Interviewer: What chemical problem does this site pose for a binder?

Designer: The target, a universal stress protein from Kangiellaceae, presents a loop rich in hydrophobic side chains beside a helix carrying both acidic and basic ones. A minibinder has to accommodate greasy surface, polar backbone and charges together. All the structures and binding effects we discuss come from computation, not measurement.

Interviewer: The target sequence is: MGSYKQVLVALDLRKEGEAIIQKAQNILAKGGDLHLVHVAEPIEAGLWAGAPFGAVIVNTDDIEQEAIKAKTKRINDFAKKHGVADDHCHIKIGKPSREIKKYAEEQNCDVIVIGTHGQHGWELLLGSTANGVLHGAPCDVLCVQMRNPKE

The starting binder, our first reference, is: MNESIVKQFEEYPKAYALLFERLIAHYGYQDIFEIFTNEKIIDLMIKNFDEKNKKKLIKEYKKYKAQ

Folding the sequences together gives this model.
Amino acid sequence: MGSYKQVLVALDLRKEGEAIIQKAQNILAKGGDLHLVHVAEPIEAGLWAGAPFGAVIVNTDDIEQEAIKAKTKRINDFAKKHGVADDHCHIKIGKPSREIKKYAEEQNCDVIVIGTHGQHGWELLLGSTANGVLHGAPCDVLCVQMRNPKE
Amino acid sequence: MNESIVKQFEEYPKAYALLFERLIAHYGYQDIFEIFTNEKIIDLMIKNFDEKNKKKLIKEYKKYKAQ
Repeated sequence: MGSYKQVLVALDLRKEGEAIIQKAQNILAKGGDLHLVHVAEPIEAGLWAGAPFGAVIVNTDDIEQEAIKAKTKRINDFAKKHGVADDHCHIKIGKPSREIKKYAEEQNCDVIVIGTHGQHGWELLLGSTANGVLHGAPCDVLCVQMRNPKE
Repeated sequence: MNESIVKQFEEYPKAYALLFERLIAHYGYQDIFEIFTNEKIIDLMIKNFDEKNKKKLIKEYKKYKAQ
């Protein structure tokens, strides 16, 4: 069934990532490689917009280090559960769509598998990461729809 | 890190409530609870969040503690 040799899964590390990885496994060719990547945005990119006084928690580096630790543990748990090699499992820091496309290009991935979005009320919207990945994608992109729990 | 954050939150409660709302939006509740283990920070968020965000925080924290 699977025809892709180098499959990159971009994860937000929530439980919904299981469905995304399973879809990626289904399109993976025999002897192909699965890669897992999560991109953490820097605190500075997300926290300063609209802040009333511009102040920051003095230890933003410490906050990022603790977040990276927690994310690393989670991505490793996904990798173990799904048999993904440790050297194909990465946390990147930066803009998600840019880092995902960069990794896919550097590793010669032939498909990027990404969720469209978490559940948003009654309709799924294409998230900013998935939309950014599609723009100028270096390879095929498979967007995995996340369904309503009832539907 | 938590001790200095408690002191800063107490000094600038509205500003730090907004900051923690944005940290929650950035990381999600579970990450925030794993990063900020000092319960005084949770108490300060409960004290200073608006009613909608306070209700959500309390619900999520109860779920986290039950694990």

What happens with Q8A in the binder's first helix?

Designer: Q8 only grazes target I57 and V58. With alanine, computed binding goes up sharply, and this variant becomes the reference. A8 rests against target I57, while binder I5 gains target V58 and binder Y12 gains P52 and G54, although binder M1 and F36 lose contacts. The smaller side chain may let this region settle closer to the target loop.

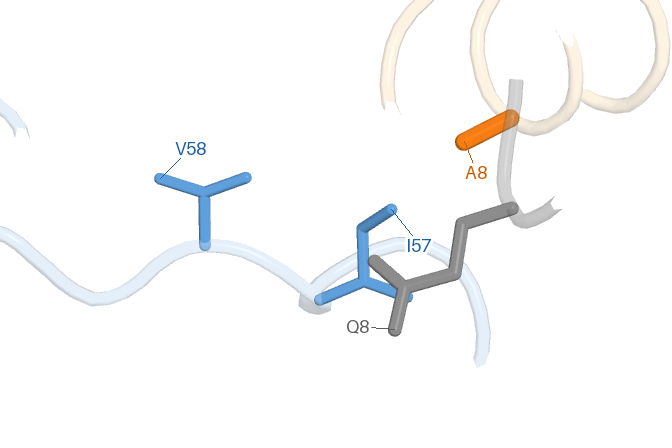
Q8A near target I57 and V58, with the old side chain gray, the new one orange and target residues blue. These views use one predicted model apiece and draw its polar contacts as dashes; the text follows the consensus of the predictions, so the two can differ.

Interviewer: What about H26L, in the second helix?

Designer: H26 hydrogen-bonds to the backbone of target E41 and lies against E41 and I43. Computed binding goes down steeply, so histidine stays. No reliable bound arrangement emerges, but leucine's side chain cannot make that hydrogen bond, which is a plausible cause.

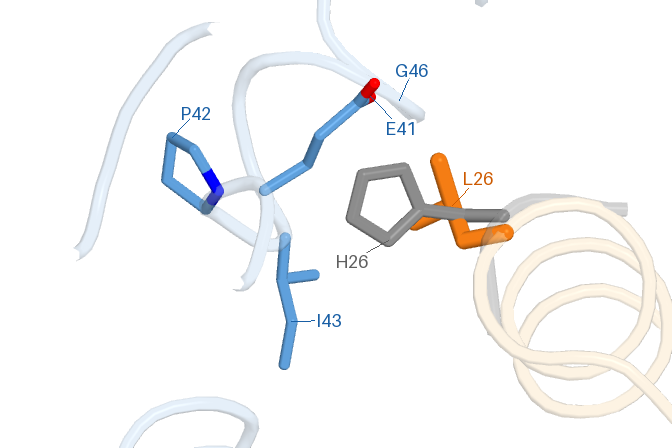
H26L with target E41, P42, I43 and G46.

Interviewer: And Y27F, next door?

Designer: Y27 touches target I43, A67 and K71. Removing its hydroxyl sends computed binding far down. Phenylalanine keeps I43 and A67 and adds I63, but loses K71, and binder A15 and R22 lose contacts with the target loop. The hydroxyl may help position the ring, although no hydrogen bond is evident for it.

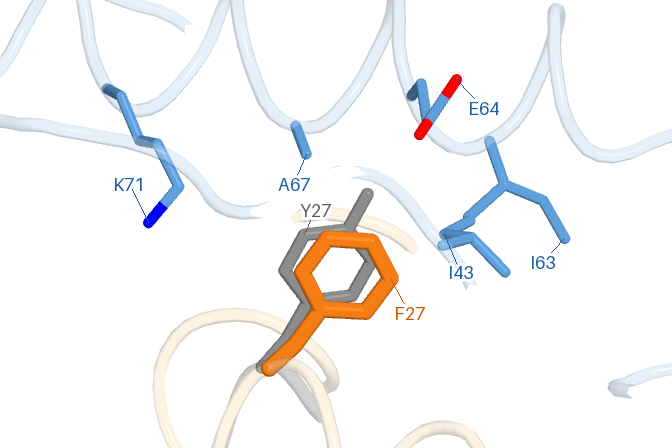
Y27F among target I43, I63, E64, A67 and K71.

Interviewer: How does E34D, in the third helix, fare?

Designer: E34 lies against target R74 and forms a salt bridge with it. Computed binding goes up, and D34 is carried forward. Aspartate keeps the bridge, binder D31 gives up its own to R74, and binder Q30 gains a hydrogen bond to the backbone of target L13. Holding the same charge on a shorter side chain may seat this helix more favorably.

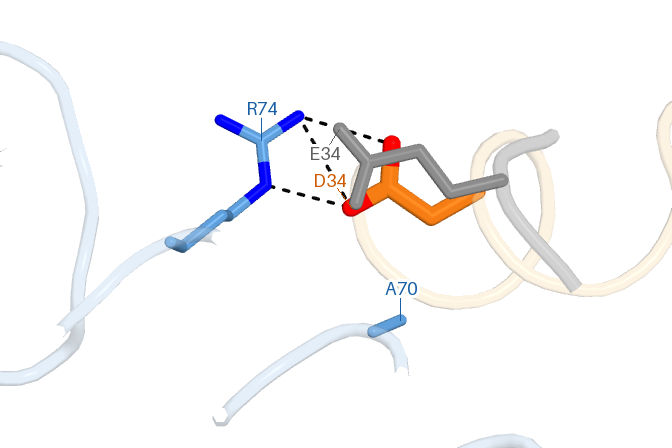
E34D beside target A70 and R74.

Interviewer: What does D31Q do in that helix?

Designer: In the reference, D31 forms a salt bridge with target K71. Computed binding goes down a long way, and the binder can no longer be placed with confidence. Glutamine is polar but neutral, so the lost charge pairing is the likely cost. D31 stays.

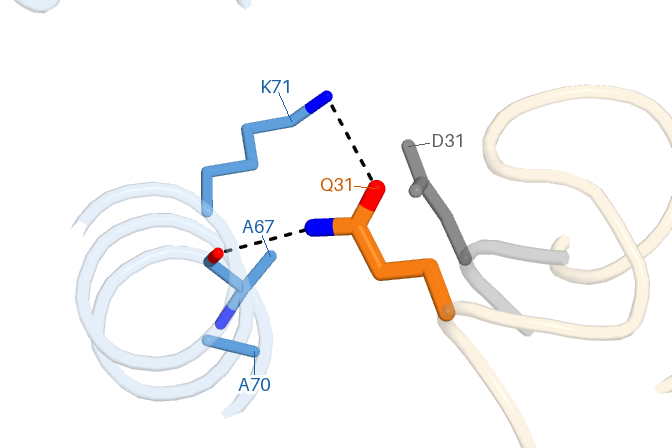
D31Q with target A67, A70 and K71.

Interviewer: Back at position 26, what about H26R?

Designer: H26 still bonds to the target's E41 backbone and touches I43. With arginine, computed binding goes down heavily, leaving no dependable complex to inspect. Arginine can donate hydrogen bonds, so that ability alone seems insufficient. Taken with leucine, this suggests that the compact ring's shape and reach matter.

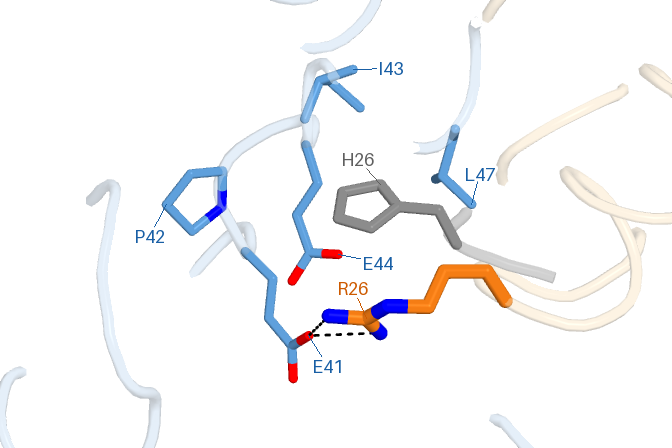
H26R near target E41, P42, I43, E44 and L47.

Interviewer: And I5K, in the first helix?

Designer: I5 sits against target V58. Computed binding goes down, and the reference stands. Lysine forms a salt bridge with target D62 and touches N59 and I63, but the binder shifts, and its M1, A8 and Y12 lose contacts with target V58, I57 and P52, respectively. The new charge pair apparently does not repay the disturbed packing.

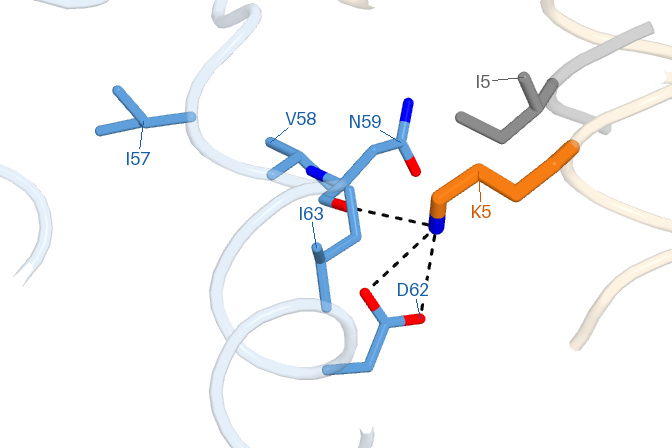
I5K with target I57, V58, N59, D62 and I63.

Interviewer: What happens when I5V, A8Q and L19V come together?

Designer: I5 contacts target V58, A8 contacts I57, and L19, in the second helix, meets L47 and W48. Computed binding goes up, and all three changes enter the reference, including the return to glutamine. Neither V5 nor Q8 holds a consistent target contact. V19 touches target W48 and V58, while binder Y12 and A15 gain V56, with Y12 leaving P52 and G54. The loop seems to fit differently, perhaps making a small residue at position 8 unnecessary, but this variant alone cannot apportion credit.

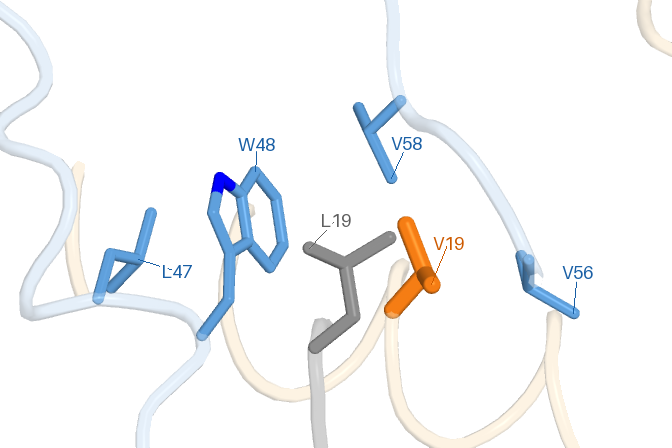
L19V among target L47, W48, V56 and V58.

Interviewer: How about A15E, R22Q and H26Y, all in the second helix?

Designer: A15 touches target F53 and V56. R22 hydrogen-bonds to the backbone of target L47 and A49 and leans on L47 and W48, while H26 bonds to the E41 backbone. Computed binding goes down sharply, and no convincing pose remains. A charge beside hydrophobic residues could hurt, as could disrupted backbone bonds, but the effects cannot be separated. None of these changes is kept.

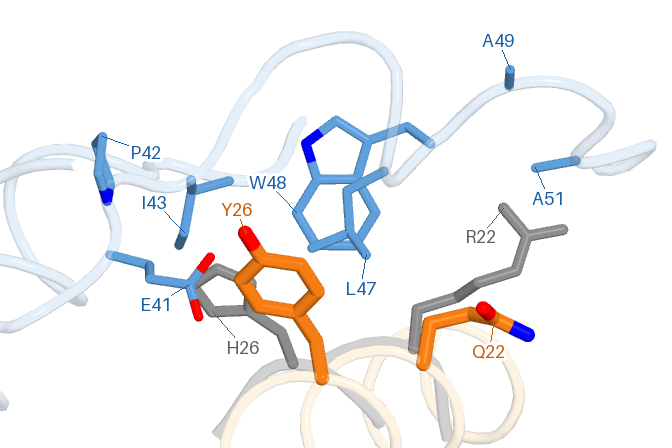
H26Y and R22Q laid onto the earlier design's pose, with target E41, P42, I43, L47, W48, A49 and A51.

Interviewer: What does F20H do?

Designer: F20, also in the second helix, has no persistent contact with the target. Computed binding stays about level, and the reference keeps phenylalanine. Histidine finds no lasting partner either, so the position probably tolerates this change because it lies outside the interface.

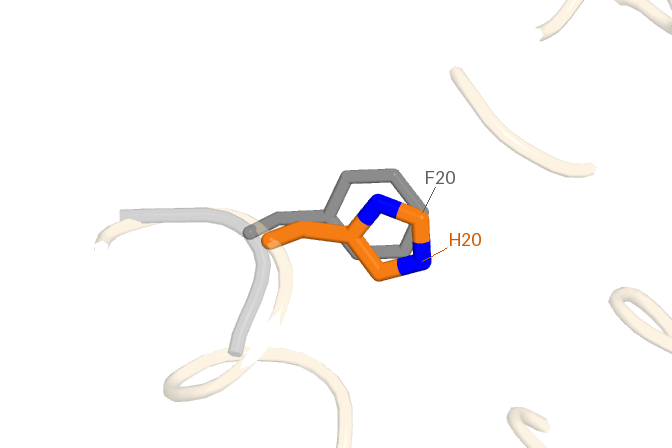
F20H, with no target residue close enough to be drawn.

Interviewer: And R22K with F36Y and K59R?

Designer: R22 holds the backbone of target L47 and A49. F36, in a binder loop, touches target I63, and K59, in the fifth helix, just brushes E151. Together the changes drive computed binding far down, with no trustworthy placement, and all are dropped. I suspect R22K, since lysine lacks arginine's flat array of hydrogen-bond donors, but the other changes could contribute.

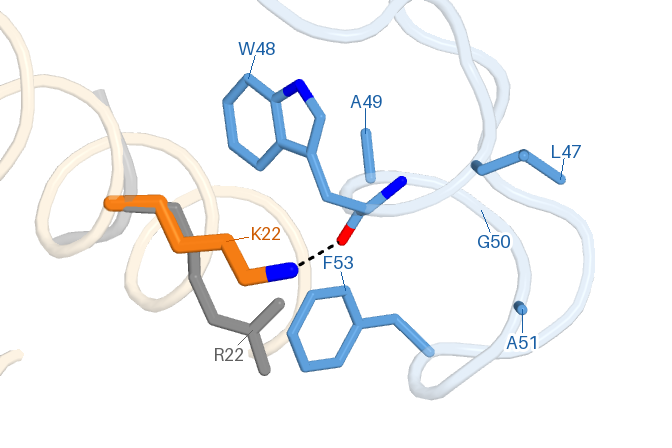
R22K beside target L47, W48, A49, G50, A51 and F53.

Interviewer: What about R22L on its own?

Designer: Besides making those backbone bonds, R22 lies along target L47 and W48. Computed binding goes down steeply, and the bound arrangement becomes uncertain. Leucine could suit the greasy neighbors but offers nothing to backbone carbonyls, so arginine's polar end probably matters. R22 remains.

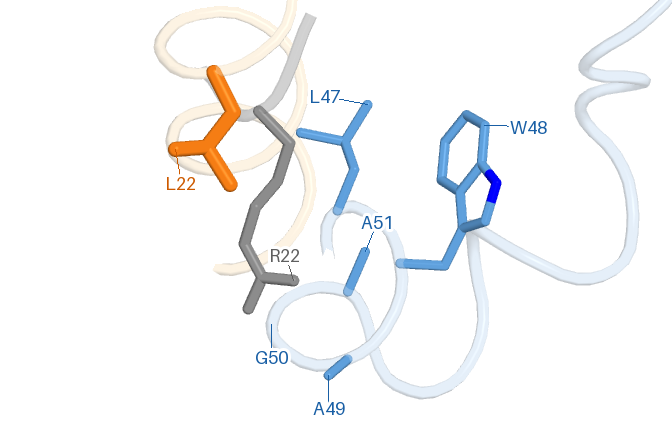
R22L with target L47, W48, A49, G50 and A51.

Interviewer: How does L18V, a turn earlier, compare?

Designer: L18 rests on target P52. With valine, computed binding goes down, so leucine stays. V18 touches both P52 and F53, but binder Y16 loses its contact with target V56 and its hydrogen bond to the I57 backbone. Those losses may outweigh the gains, which include contacts from binder N2 to target E66 and from binder V5 to D62.

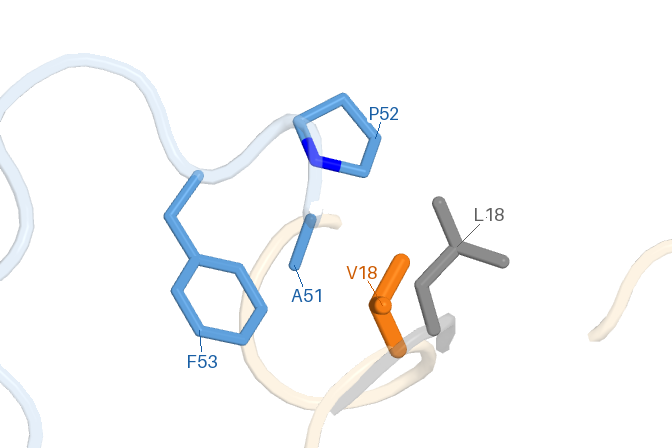
L18V near target A51, P52 and F53.

Interviewer: What if V19L restores the original residue there?

Designer: V19 nestles against target W48 and V58. Computed binding goes down by a wide margin, and valine is retained. Leucine touches L47 and W48 but misses V58. Binder Y12 and A15 lose target V56, and binder Y16 loses its bond to the I57 backbone. This isolates position 19 and supports valine's part in the earlier combined gain. The shorter side chain probably leaves room for the target loop to lie against the binder.

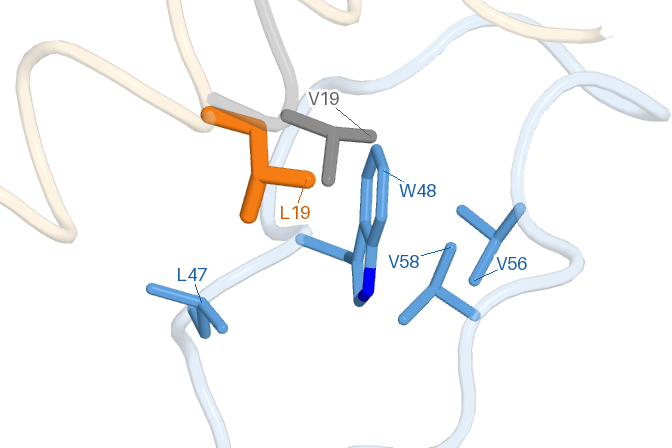
V19L among target L47, W48, V56 and V58.

Interviewer: What comes of combining L18N, Y27F and Q30H?

Designer: L18 touches target P52, and Y27 meets I43, I63 and A67. Q30, in the third helix, bonds to the target's L13 backbone and contacts R74. Computed binding goes far down, no credible complex is predicted, and the reference holds. Y27F was costly alone in an earlier reference, so it may contribute, but the shares of the other changes are unknown.

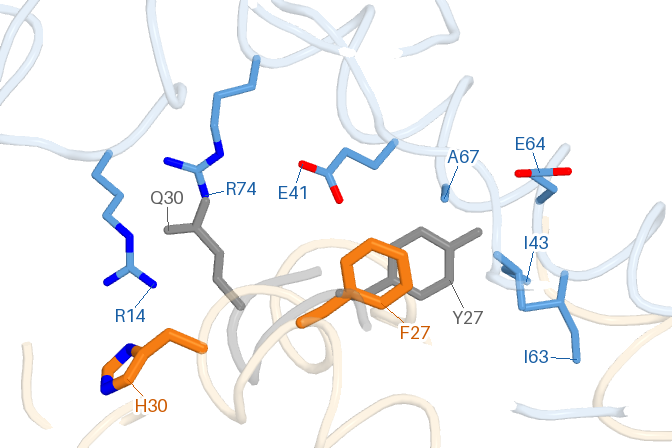
Y27F and Q30H with target R14, E41, I43, I63, E64, A67 and R74.

Interviewer: And L18P?

Designer: Again the change replaces the leucine lying on target P52. Computed binding goes down, and proline is not kept. P18 touches target F53 instead, as does binder R22, while binder Y12 and A15 lose V56. Proline may distort the helix, but valine also gains F53 while the binder loses contact at V56, suggesting that leucine's reach helps keep the loop aligned.

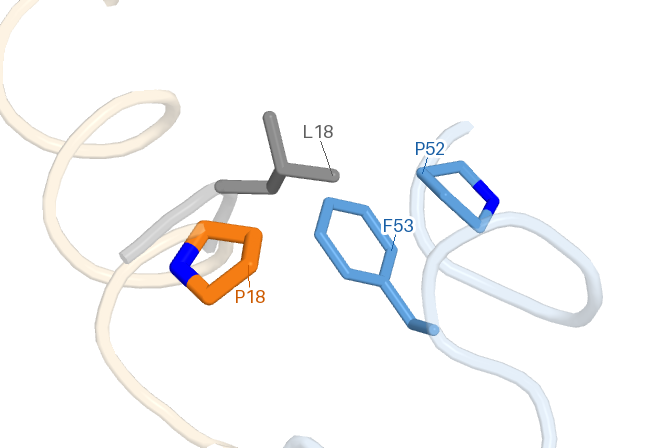
L18P beside target P52 and F53.

Interviewer: Which design comes out best overall?

Designer: The one carrying I5V, L19V and E34D, with position 8 back at glutamine. Its computed binding is far above that of the start, and its interface is predicted with confidence.

Its sequence is: MNESVVKQFEEYPKAYALVFERLIAHYGYQDIFDIFTNEKIIDLMIKNFDEKNKKKLIKEYKKYKAQ

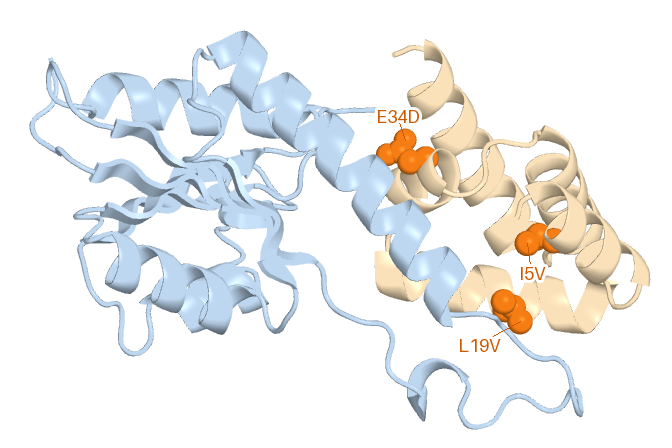
The whole final complex, with the target pale blue, the binder pale orange and side chains that differ from the start as orange spheres.

Interviewer: So what does this target want from a binder?

Designer: The predictions favor a second helix that engages both the backbone and the side chains of the target's loops. Binder R22 bonds to the backbone at target L47 and A49, and binder H26 at E41, and every variant replacing either fares far worse. Around them, hydrophobic size matters: valine at binder position 19 against target W48 and V58, leucine at 18 against P52, and tyrosine, with its hydroxyl, at 27 against I43, I63 and A67. Binder Y12, A15 and Y16 cover target V56, though none is changed alone.

Along the target helix, the predictions favor acidic side chains, with binder D31 facing K71 and the short D34 facing R74. Binder I35 and F36 add nonpolar contact nearby. The changes to avoid are neutralizing position 31, putting leucine at 19, valine or proline at 18, or lysine at 5. A new contact, even a salt bridge, can accompany weaker computed binding when the fit along the hydrophobic loop is disturbed.